# Tuning a helical minibinder against a Leuconostoc DUF4143 protein

The starting design was a 91-residue minibinder that laid its first two helices against a DUF4143 domain-containing protein from Leuconostoc. Every structure and binding effect described here was computed, not measured.

Target sequence: MLKVADLRVIASSKNDVNMKQYLNGLGILTIRDREIQGIKNLVANFTDPTINLRYFYIGYRVPKISREFDLLIFSQQYDVINIELKSNINYAKEKIKKQLINNKYYLSTIARSVKSVTYNSDLNTFYTLTDKNELIKVSITDVNVMLVAFNSVDIGDLDNLFKPE

Starting design: STEEEELAKKLEKEYDKAMEELAEALKKKKDKIFASGLGPKEAILKFARKFRPIIDEMFEILEIAEHEEKPDWKNLISRVKKAIKEAKEIN

Predicted complex (target, then binder):
Amino acid sequence: MLKVADLRVIASSKNDVNMKQYLNGLGILTIRDREIQGIKNLVANFTDPTINLRYFYIGYRVPKISREFDLLIFSQQYDVINIELKSNINYAKEKIKKQLINNKYYLSTIARSVKSVTYNSDLNTFYTLTDKNELIKVSITDVNVMLVAFNSVDIGDLDNLFKPE
Amino acid sequence: STEEEELAKKLEKEYDKAMEELAEALKKKKDKIFASGLGPKEAILKFARKFRPIIDEMFEILEIAEHEEKPDWKNLISRVKKAIKEAKEIN
């Protein structure tokens, strides 16, 4: 069972053994070094200590289909923020846009509202969708405001939402 | 071949159109369910029971189109049309 992670524990880790023990205890077994570095770079943008980073689902794989979400957080009202991590400076913006649209549509079947975000760690840049599905760049300040306002919680096992009944 | 390329383009157009129509239909029904007085978990589960099989079908179609070497394009187009018809029939 995939459990929630505290991104600050990952970001502050200086020792691969301690970090891997932490991740293994949470059911996070397949995370790559690039994704770990992406998380560290992501968290460096969040200087407001009131941002709750303790309830992130990392690398959730939907049962029975080939779909994975890098980062998910949920509110008690089942609003969701999805953050996808990219580390390649050559990503085509059209591919980013298509991924965010697809993620929004899929997640809309299990969430009250969906906010989809891409973080490119090489560029330290955030992208999101407008209401008309247009890709826009968003400031680090706007992302901080969004996360301060989002009261994430542990909703337990995500398979209860994603697997067929 | 040129015929396969034309069918792949047709699938892409039909898929994108169907997903937009589906997203609008889902939004209307989600708003109604969330206004019904259910708690948020119960509302999400009720909504998902009705619509997740259709969304899963659409994403299975996309997976086949993107990763199979020689997909059956006519079959995939037919599946897209069937999925959106079924979505429109849900109360």

On binder helix 1, Met19 and Ala23 rested against target Tyr105, while Lys30 and Phe34 met target Arg112. On helix 2, Pro40 and Lys41 lay against target Gln77 and Tyr78, and Ile44 sat among target Tyr78, Ile110 and Ala111. Further along, binder Phe47, Ile55, Asp56 and Phe59 covered the target helix carrying Tyr106 and Thr109.

A script chose the replacements, building each candidate on the best design so far, the baseline.

## 1. A23L

The model's output for A23L was essentially unaltered binding. Leucine leaned on target Tyr105 as alanine had, and nearby binder Leu26 settled against target Ser108 and Thr109. There seemed to be room for the extra bulk but no reward, so the baseline stayed.

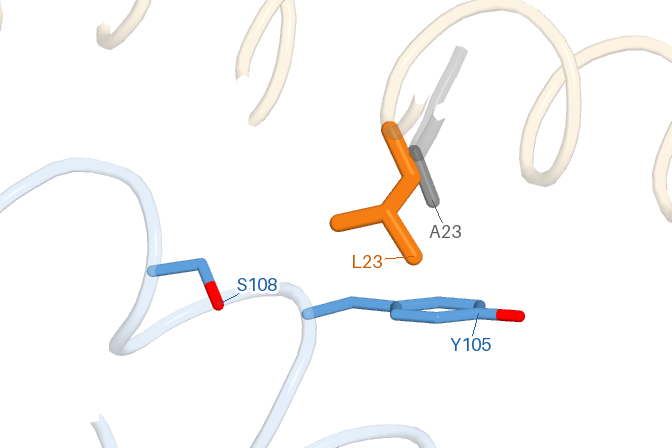
A23L beside target Tyr105 and Ser108, with the old side chain gray, the new one orange and target residues blue. The close-ups each come from a single predicted structure, whose polar contacts are dashed; the description keeps to bonds found in a majority of the models.

## 2. F34D

Next to the baseline, the F34D variant was predicted to bind far worse. Phenylalanine had lain against target Arg112, whereas aspartate found no lasting partner, and binder Lys30 lost its packing there too. Despite its positive charge, this arginine appeared to prefer a nonpolar neighbor. Binder Phe34 was kept.

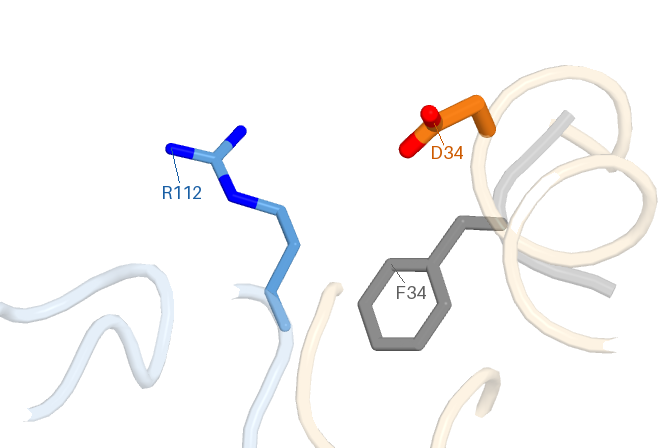
F34D beside target Arg112.

## 3. L26M+D56Y

Here L26M+D56Y was examined, and computed binding was about the same. Binder position 26 only grazed the target with either side chain. Binder Tyr56 traded aspartate's hydrogen bond to target Tyr106 for packing against target Ile65 and Tyr106, plus a bond to the target's Phe162 backbone. The exchange may have been even, and neither replacement was kept.

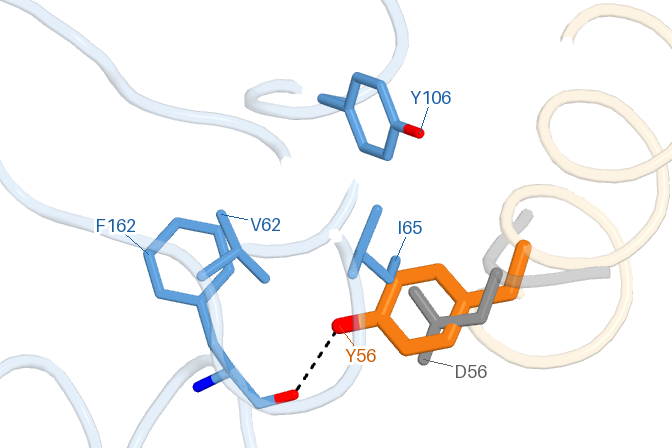
D56Y among target Val62, Ile65, Tyr106 and Phe162.

## 4. I44V

The model suggested that I44V enhanced recognition of the target. Valine, one carbon smaller, kept the contacts with target Tyr78, Ile110 and Ala111, while binder Arg52 now reached target Ile110. A shorter branched side chain may have let helix 2 seat more comfortably. This became the baseline.

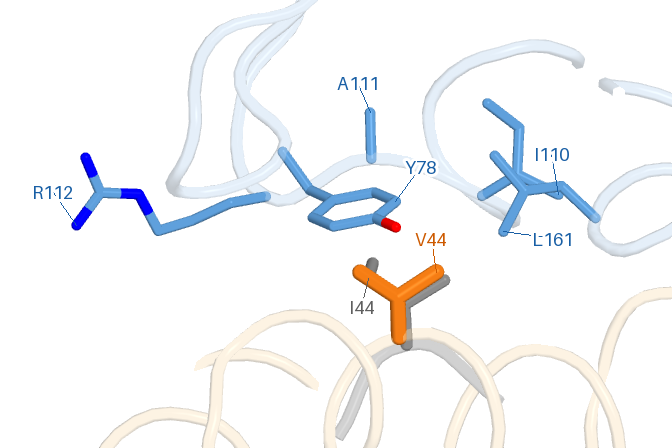
I44V among target Tyr78, Ile110 and Ala111.

## 5. F34E+V44N

Judged on its prediction, F34E+V44N might well bind far less tightly than the baseline. No reliable pose emerged, so its contacts could not be read. Both replacements put polar groups where nonpolar ones had met the target, a plausible cause, though their shares could not be separated. The pair was dropped.

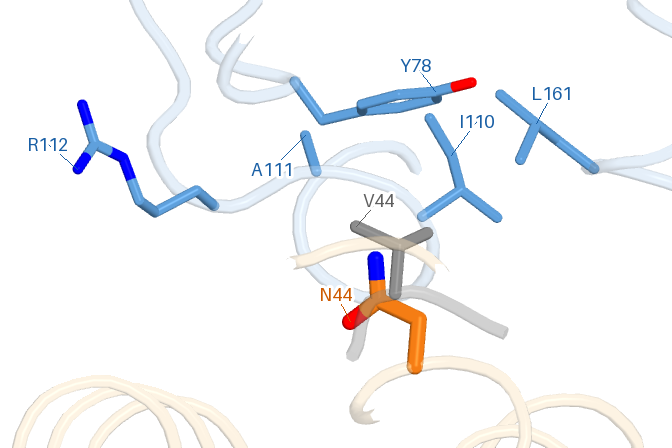
V44N laid onto the earlier design's pose, near target Tyr78, Ile110 and Ala111.

## 6. R49K+L62Q

For R49K+L62Q, the model returned improved binding. Binder Lys49 gave up arginine's faint touch on target Glu165. Binder Gln62 hydrogen-bonded to target Asn102 and lay against target Tyr106, where leucine had only skimmed the surface, and binder Glu63 gained a bond to target Ser66. These polar links may have helped, and both replacements entered the baseline.

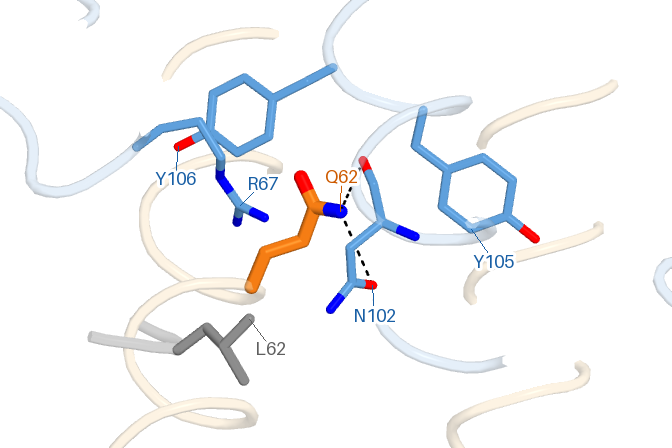
L62Q among target Arg67, Asn102, Tyr105 and Tyr106.

## 7. K81R

Compared with the baseline, K81R was predicted to bind about equally well. This position lay on binder helix 3, where neither lysine nor arginine held any steady contact with the target. The baseline was unchanged.

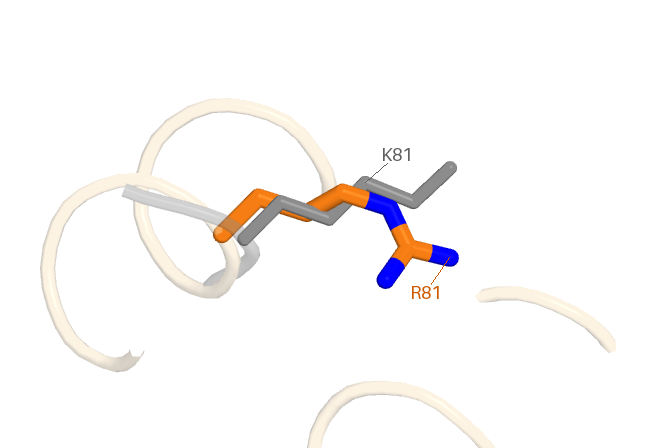
K81R, with no target residue close enough to draw.

## 8. K41I+M58H

When K41I+M58H was examined, modelled binding was diminished. Binder Ile41 met target Tyr78 as lysine had, and binder His58 pressed on target Tyr105, which methionine had only brushed. Binder Gln62 also reached that ring. The contacts did not explain the decline, and the pair was set aside.

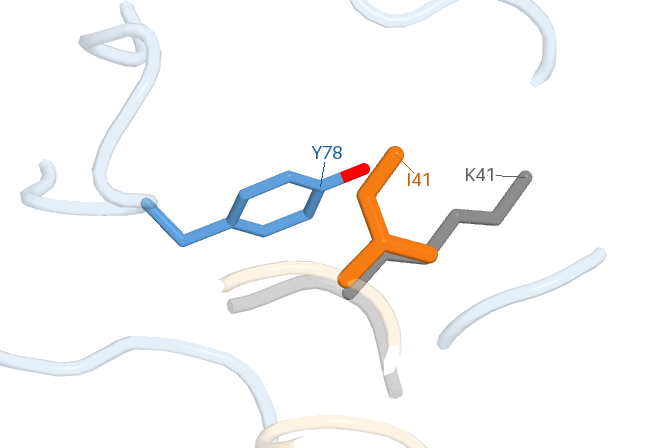
K41I beside target Tyr78.

## 9. M19V+E20V

The model suggested that M19V+E20V hindered recognition. On helix 1, Val19 lost methionine's hold on target Tyr105, while Val20 packed against a ring that glutamate had scarcely reached. Methionine's long, flexible side chain may have been hard to replace, but neither change was tested alone. Neither was kept.

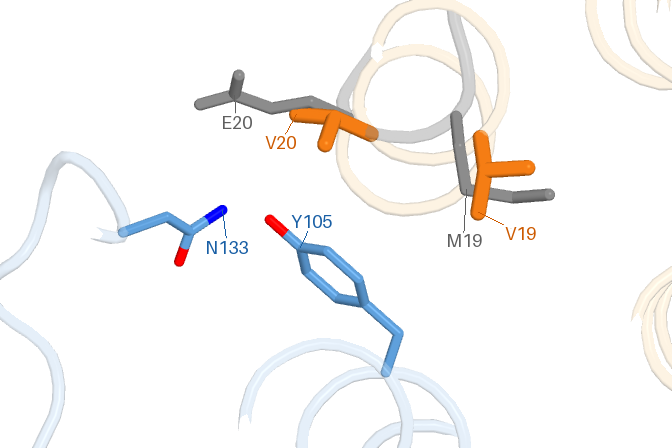
M19V and E20V near target Tyr105 and Asn133.

## 10. F34L+F47H

On the computed evidence, F34L+F47H might well bind as tightly as the baseline. Binder Leu34 still met target Arg112, and binder His47 still covered target Thr109. Binder Lys30 gained hydrogen bonds, while Pro40 and Val44 slipped off target Tyr78. An aromatic ring seemed optional at binder position 34, but the baseline stood.

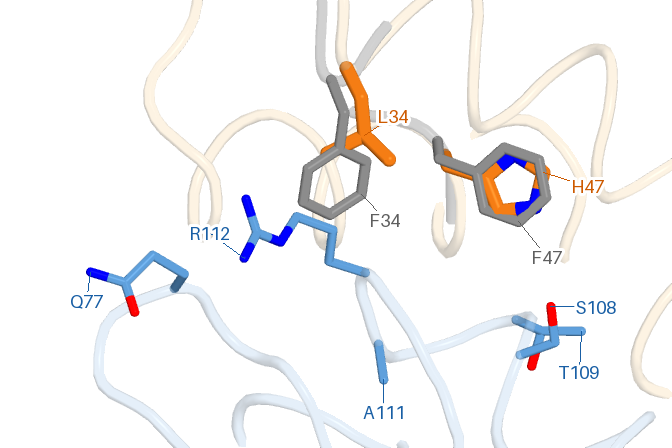
F34L and F47H near target Thr109 and Arg112.

## 11. V44K+E63K

The model's output for V44K+E63K was severely impaired binding. Binder Lys44 left valine's place against target Tyr78 and Ile110 for target Asn160 and Leu161. Binder Lys63 lost glutamate's hydrogen bonds to target Ser66 and Tyr106 and its salt bridge with target Arg67. Either a charge in a nonpolar niche or a positive charge near arginine could have been costly. Both replacements were discarded.

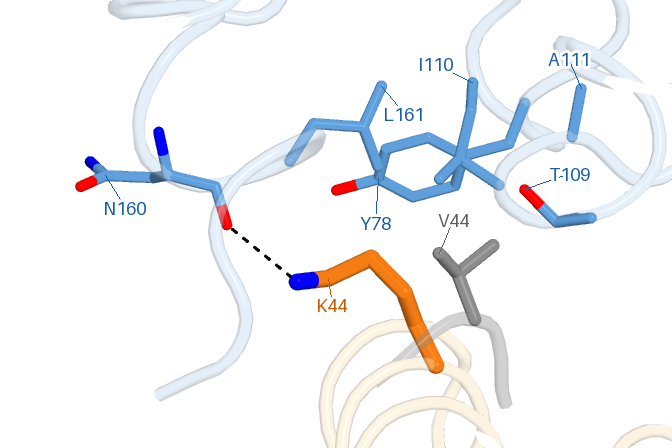
V44K among target Tyr78, Ile110, Asn160 and Leu161.

## 12. K41W+E63L

Next to the baseline, K41W+E63L was predicted to bind far worse. Binder Trp41 still touched target Tyr78, but binder Leu63 kept none of glutamate's polar links. The pose shifted, and binder Pro40, Val44 and Phe47 lost their packing with target Gln77, Tyr78 and Thr109, respectively. Tryptophan's bulk may have displaced helix 2, though the pairing left that uncertain. The baseline held.

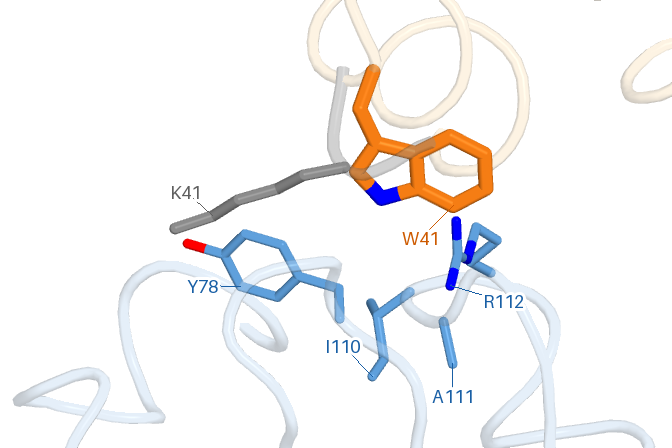
K41W near target Tyr78, Ile110 and Arg112, with the old binder laid onto the new pose.

## 13. E20A

Here E20A was examined, and predicted binding was largely unaffected. Alanine, like glutamate, only grazed target Tyr105 and Asn133, so the acidic side chain apparently contributed little in this pose. Binder Glu20 stayed.

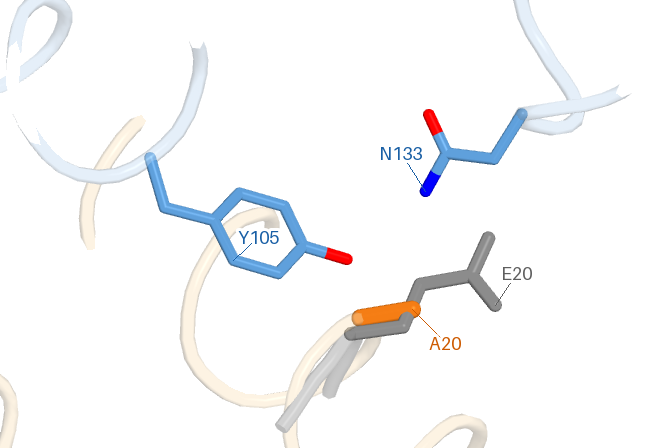
E20A near target Tyr105 and Asn133.

## 14. K49R

The model suggested that K49R made little difference to recognition. The restored arginine merely brushed target Pro164 and Glu165. Because this undid half of candidate 6 without evident cost, L62Q was the likelier source of that gain. Binder Lys49 remained.

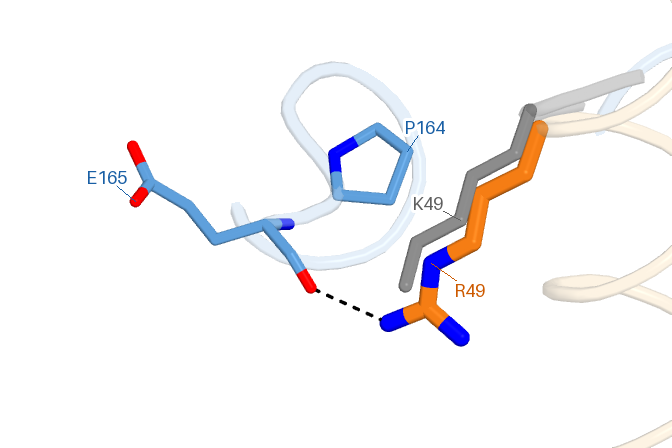
K49R near target Pro164 and Glu165.

## 15. R52K

Taken alone, R52K was expected to bind about as tightly as the baseline. Arginine had rested on target Pro164, which the shorter lysine hardly reached, while binder Lys30 gained contacts with target Ala111 and Arg112. Either positive side chain seemed acceptable, and arginine was retained.

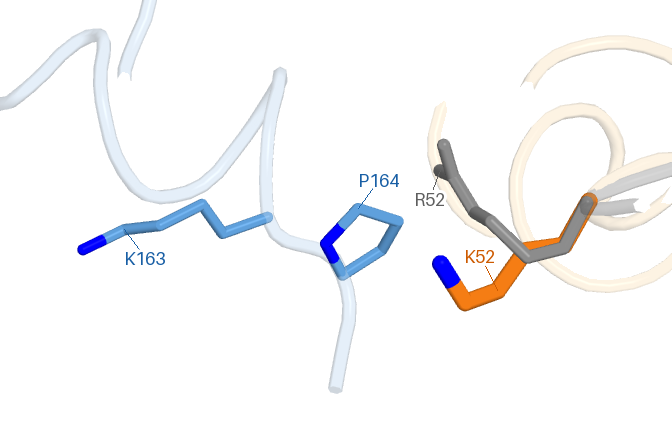
R52K near target Lys163 and Pro164.

## 16. I55H+Q62L

For I55H+Q62L, the model returned improved binding. Binder His55 covered target Thr109 as isoleucine had. Binder Leu62 gave up the hydrogen bond to target Asn102 but lay against both target Tyr105 and Tyr106. Over on helix 1, Glu20 gained a salt bridge with target Lys104 and hydrogen bonds to target Tyr105.

Leucine had done little at this position earlier, so the pair may have worked by subtly reseating the binder. Both replacements joined the baseline.

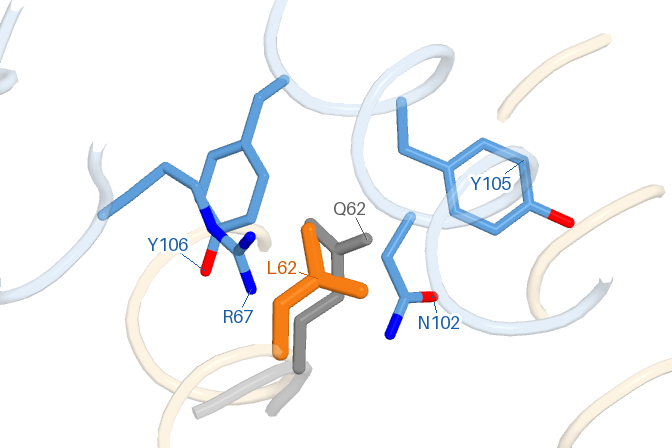
Q62L among target Arg67, Asn102, Tyr105 and Tyr106.

## 17. K49V+E63L

Beside the new baseline, K49V+E63L was predicted to bind about equally well. Binder Val49 kept target Pro164 but lost target Glu165. Binder Leu63 stayed against target Ile65 while shedding the hydrogen bonds to target Ser66 and Tyr106. Those bonds appeared dispensable here, casting more suspicion on the tryptophan in candidate 12. The pair was not adopted.

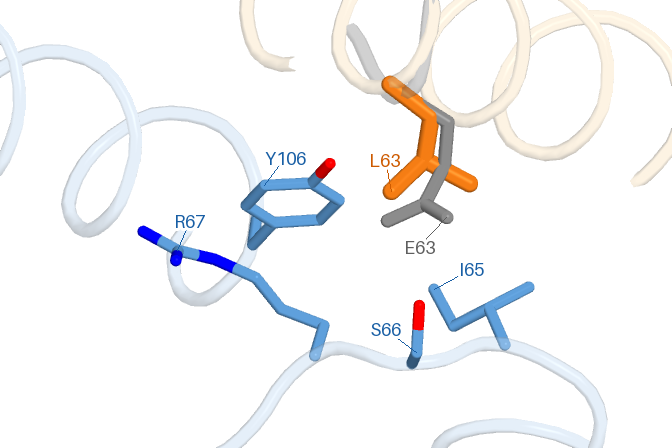
E63L among target Ile65, Ser66, Arg67 and Tyr106.

## 18. P40N

When P40N was examined, computed binding was much the same. Proline had touched target Gln77 and Tyr78, whereas asparagine kept only the former and added a hydrogen bond to its backbone. The bond perhaps offset the lost packing, and binder Pro40 stayed.

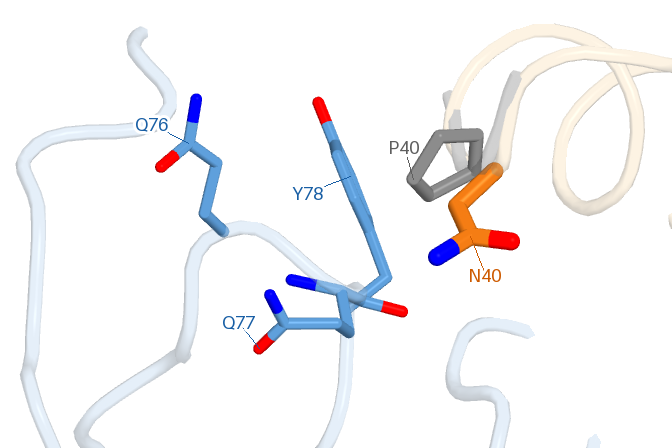
P40N near target Gln76, Gln77 and Tyr78.

## What this target wants from a binder

The best design was candidate 16, predicted to bind far better than the start, with a confidently modelled interface. It carried I44V+R49K+I55H, position 62 having returned to leucine.

Final design: STEEEELAKKLEKEYDKAMEELAEALKKKKDKIFASGLGPKEAVLKFAKKFRPIHDEMFEILEIAEHEEKPDWKNLISRVKKAIKEAKEIN

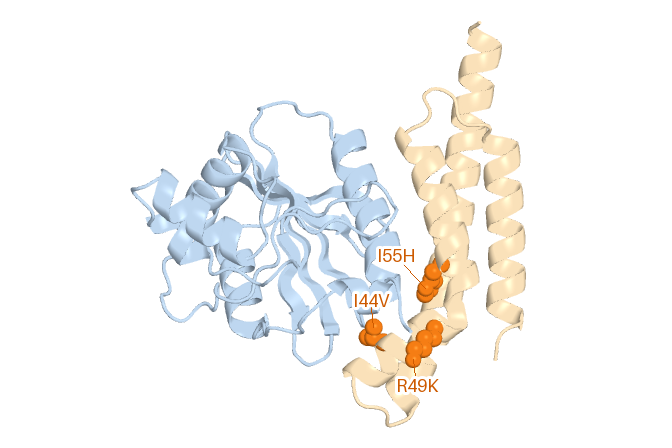
The final complex, with the target pale blue, the binder pale orange and the side chains changed by I44V+R49K+I55H as orange spheres.

The predictions favored a compact nonpolar residue at binder position 44, against target Tyr78 and Ile110, where valine beat isoleucine. They also favored a nonpolar partner for target Arg112 at position 34, either phenylalanine or, in one paired change, leucine.

Along the target helix, the favored arrangement put binder Met19 and Ala23 on target Tyr105, rings at binder positions 47, 55 and 59 on target Thr109, and binder Leu62 across target Tyr105 and Tyr106. Position 62 seemed to depend on its neighbors, with glutamine doing well alongside binder Ile55 and leucine alongside His55. Around this packing, binder Lys30 bonded to the target backbone, and binder Glu12, Glu20 and Glu66 formed salt bridges with target Lys98, Lys104 and Arg67, though the worth of those links was not isolated.

The clearest thing to avoid was aspartate at binder position 34. Paired changes also cautioned against asparagine or lysine at 44, isoleucine or tryptophan at 41, and shortening binder Met19, although their partner replacements may have shared the blame. Binder positions 23, 40, 49, 52 and 81 tolerated the single replacements tried, with little change in predicted binding.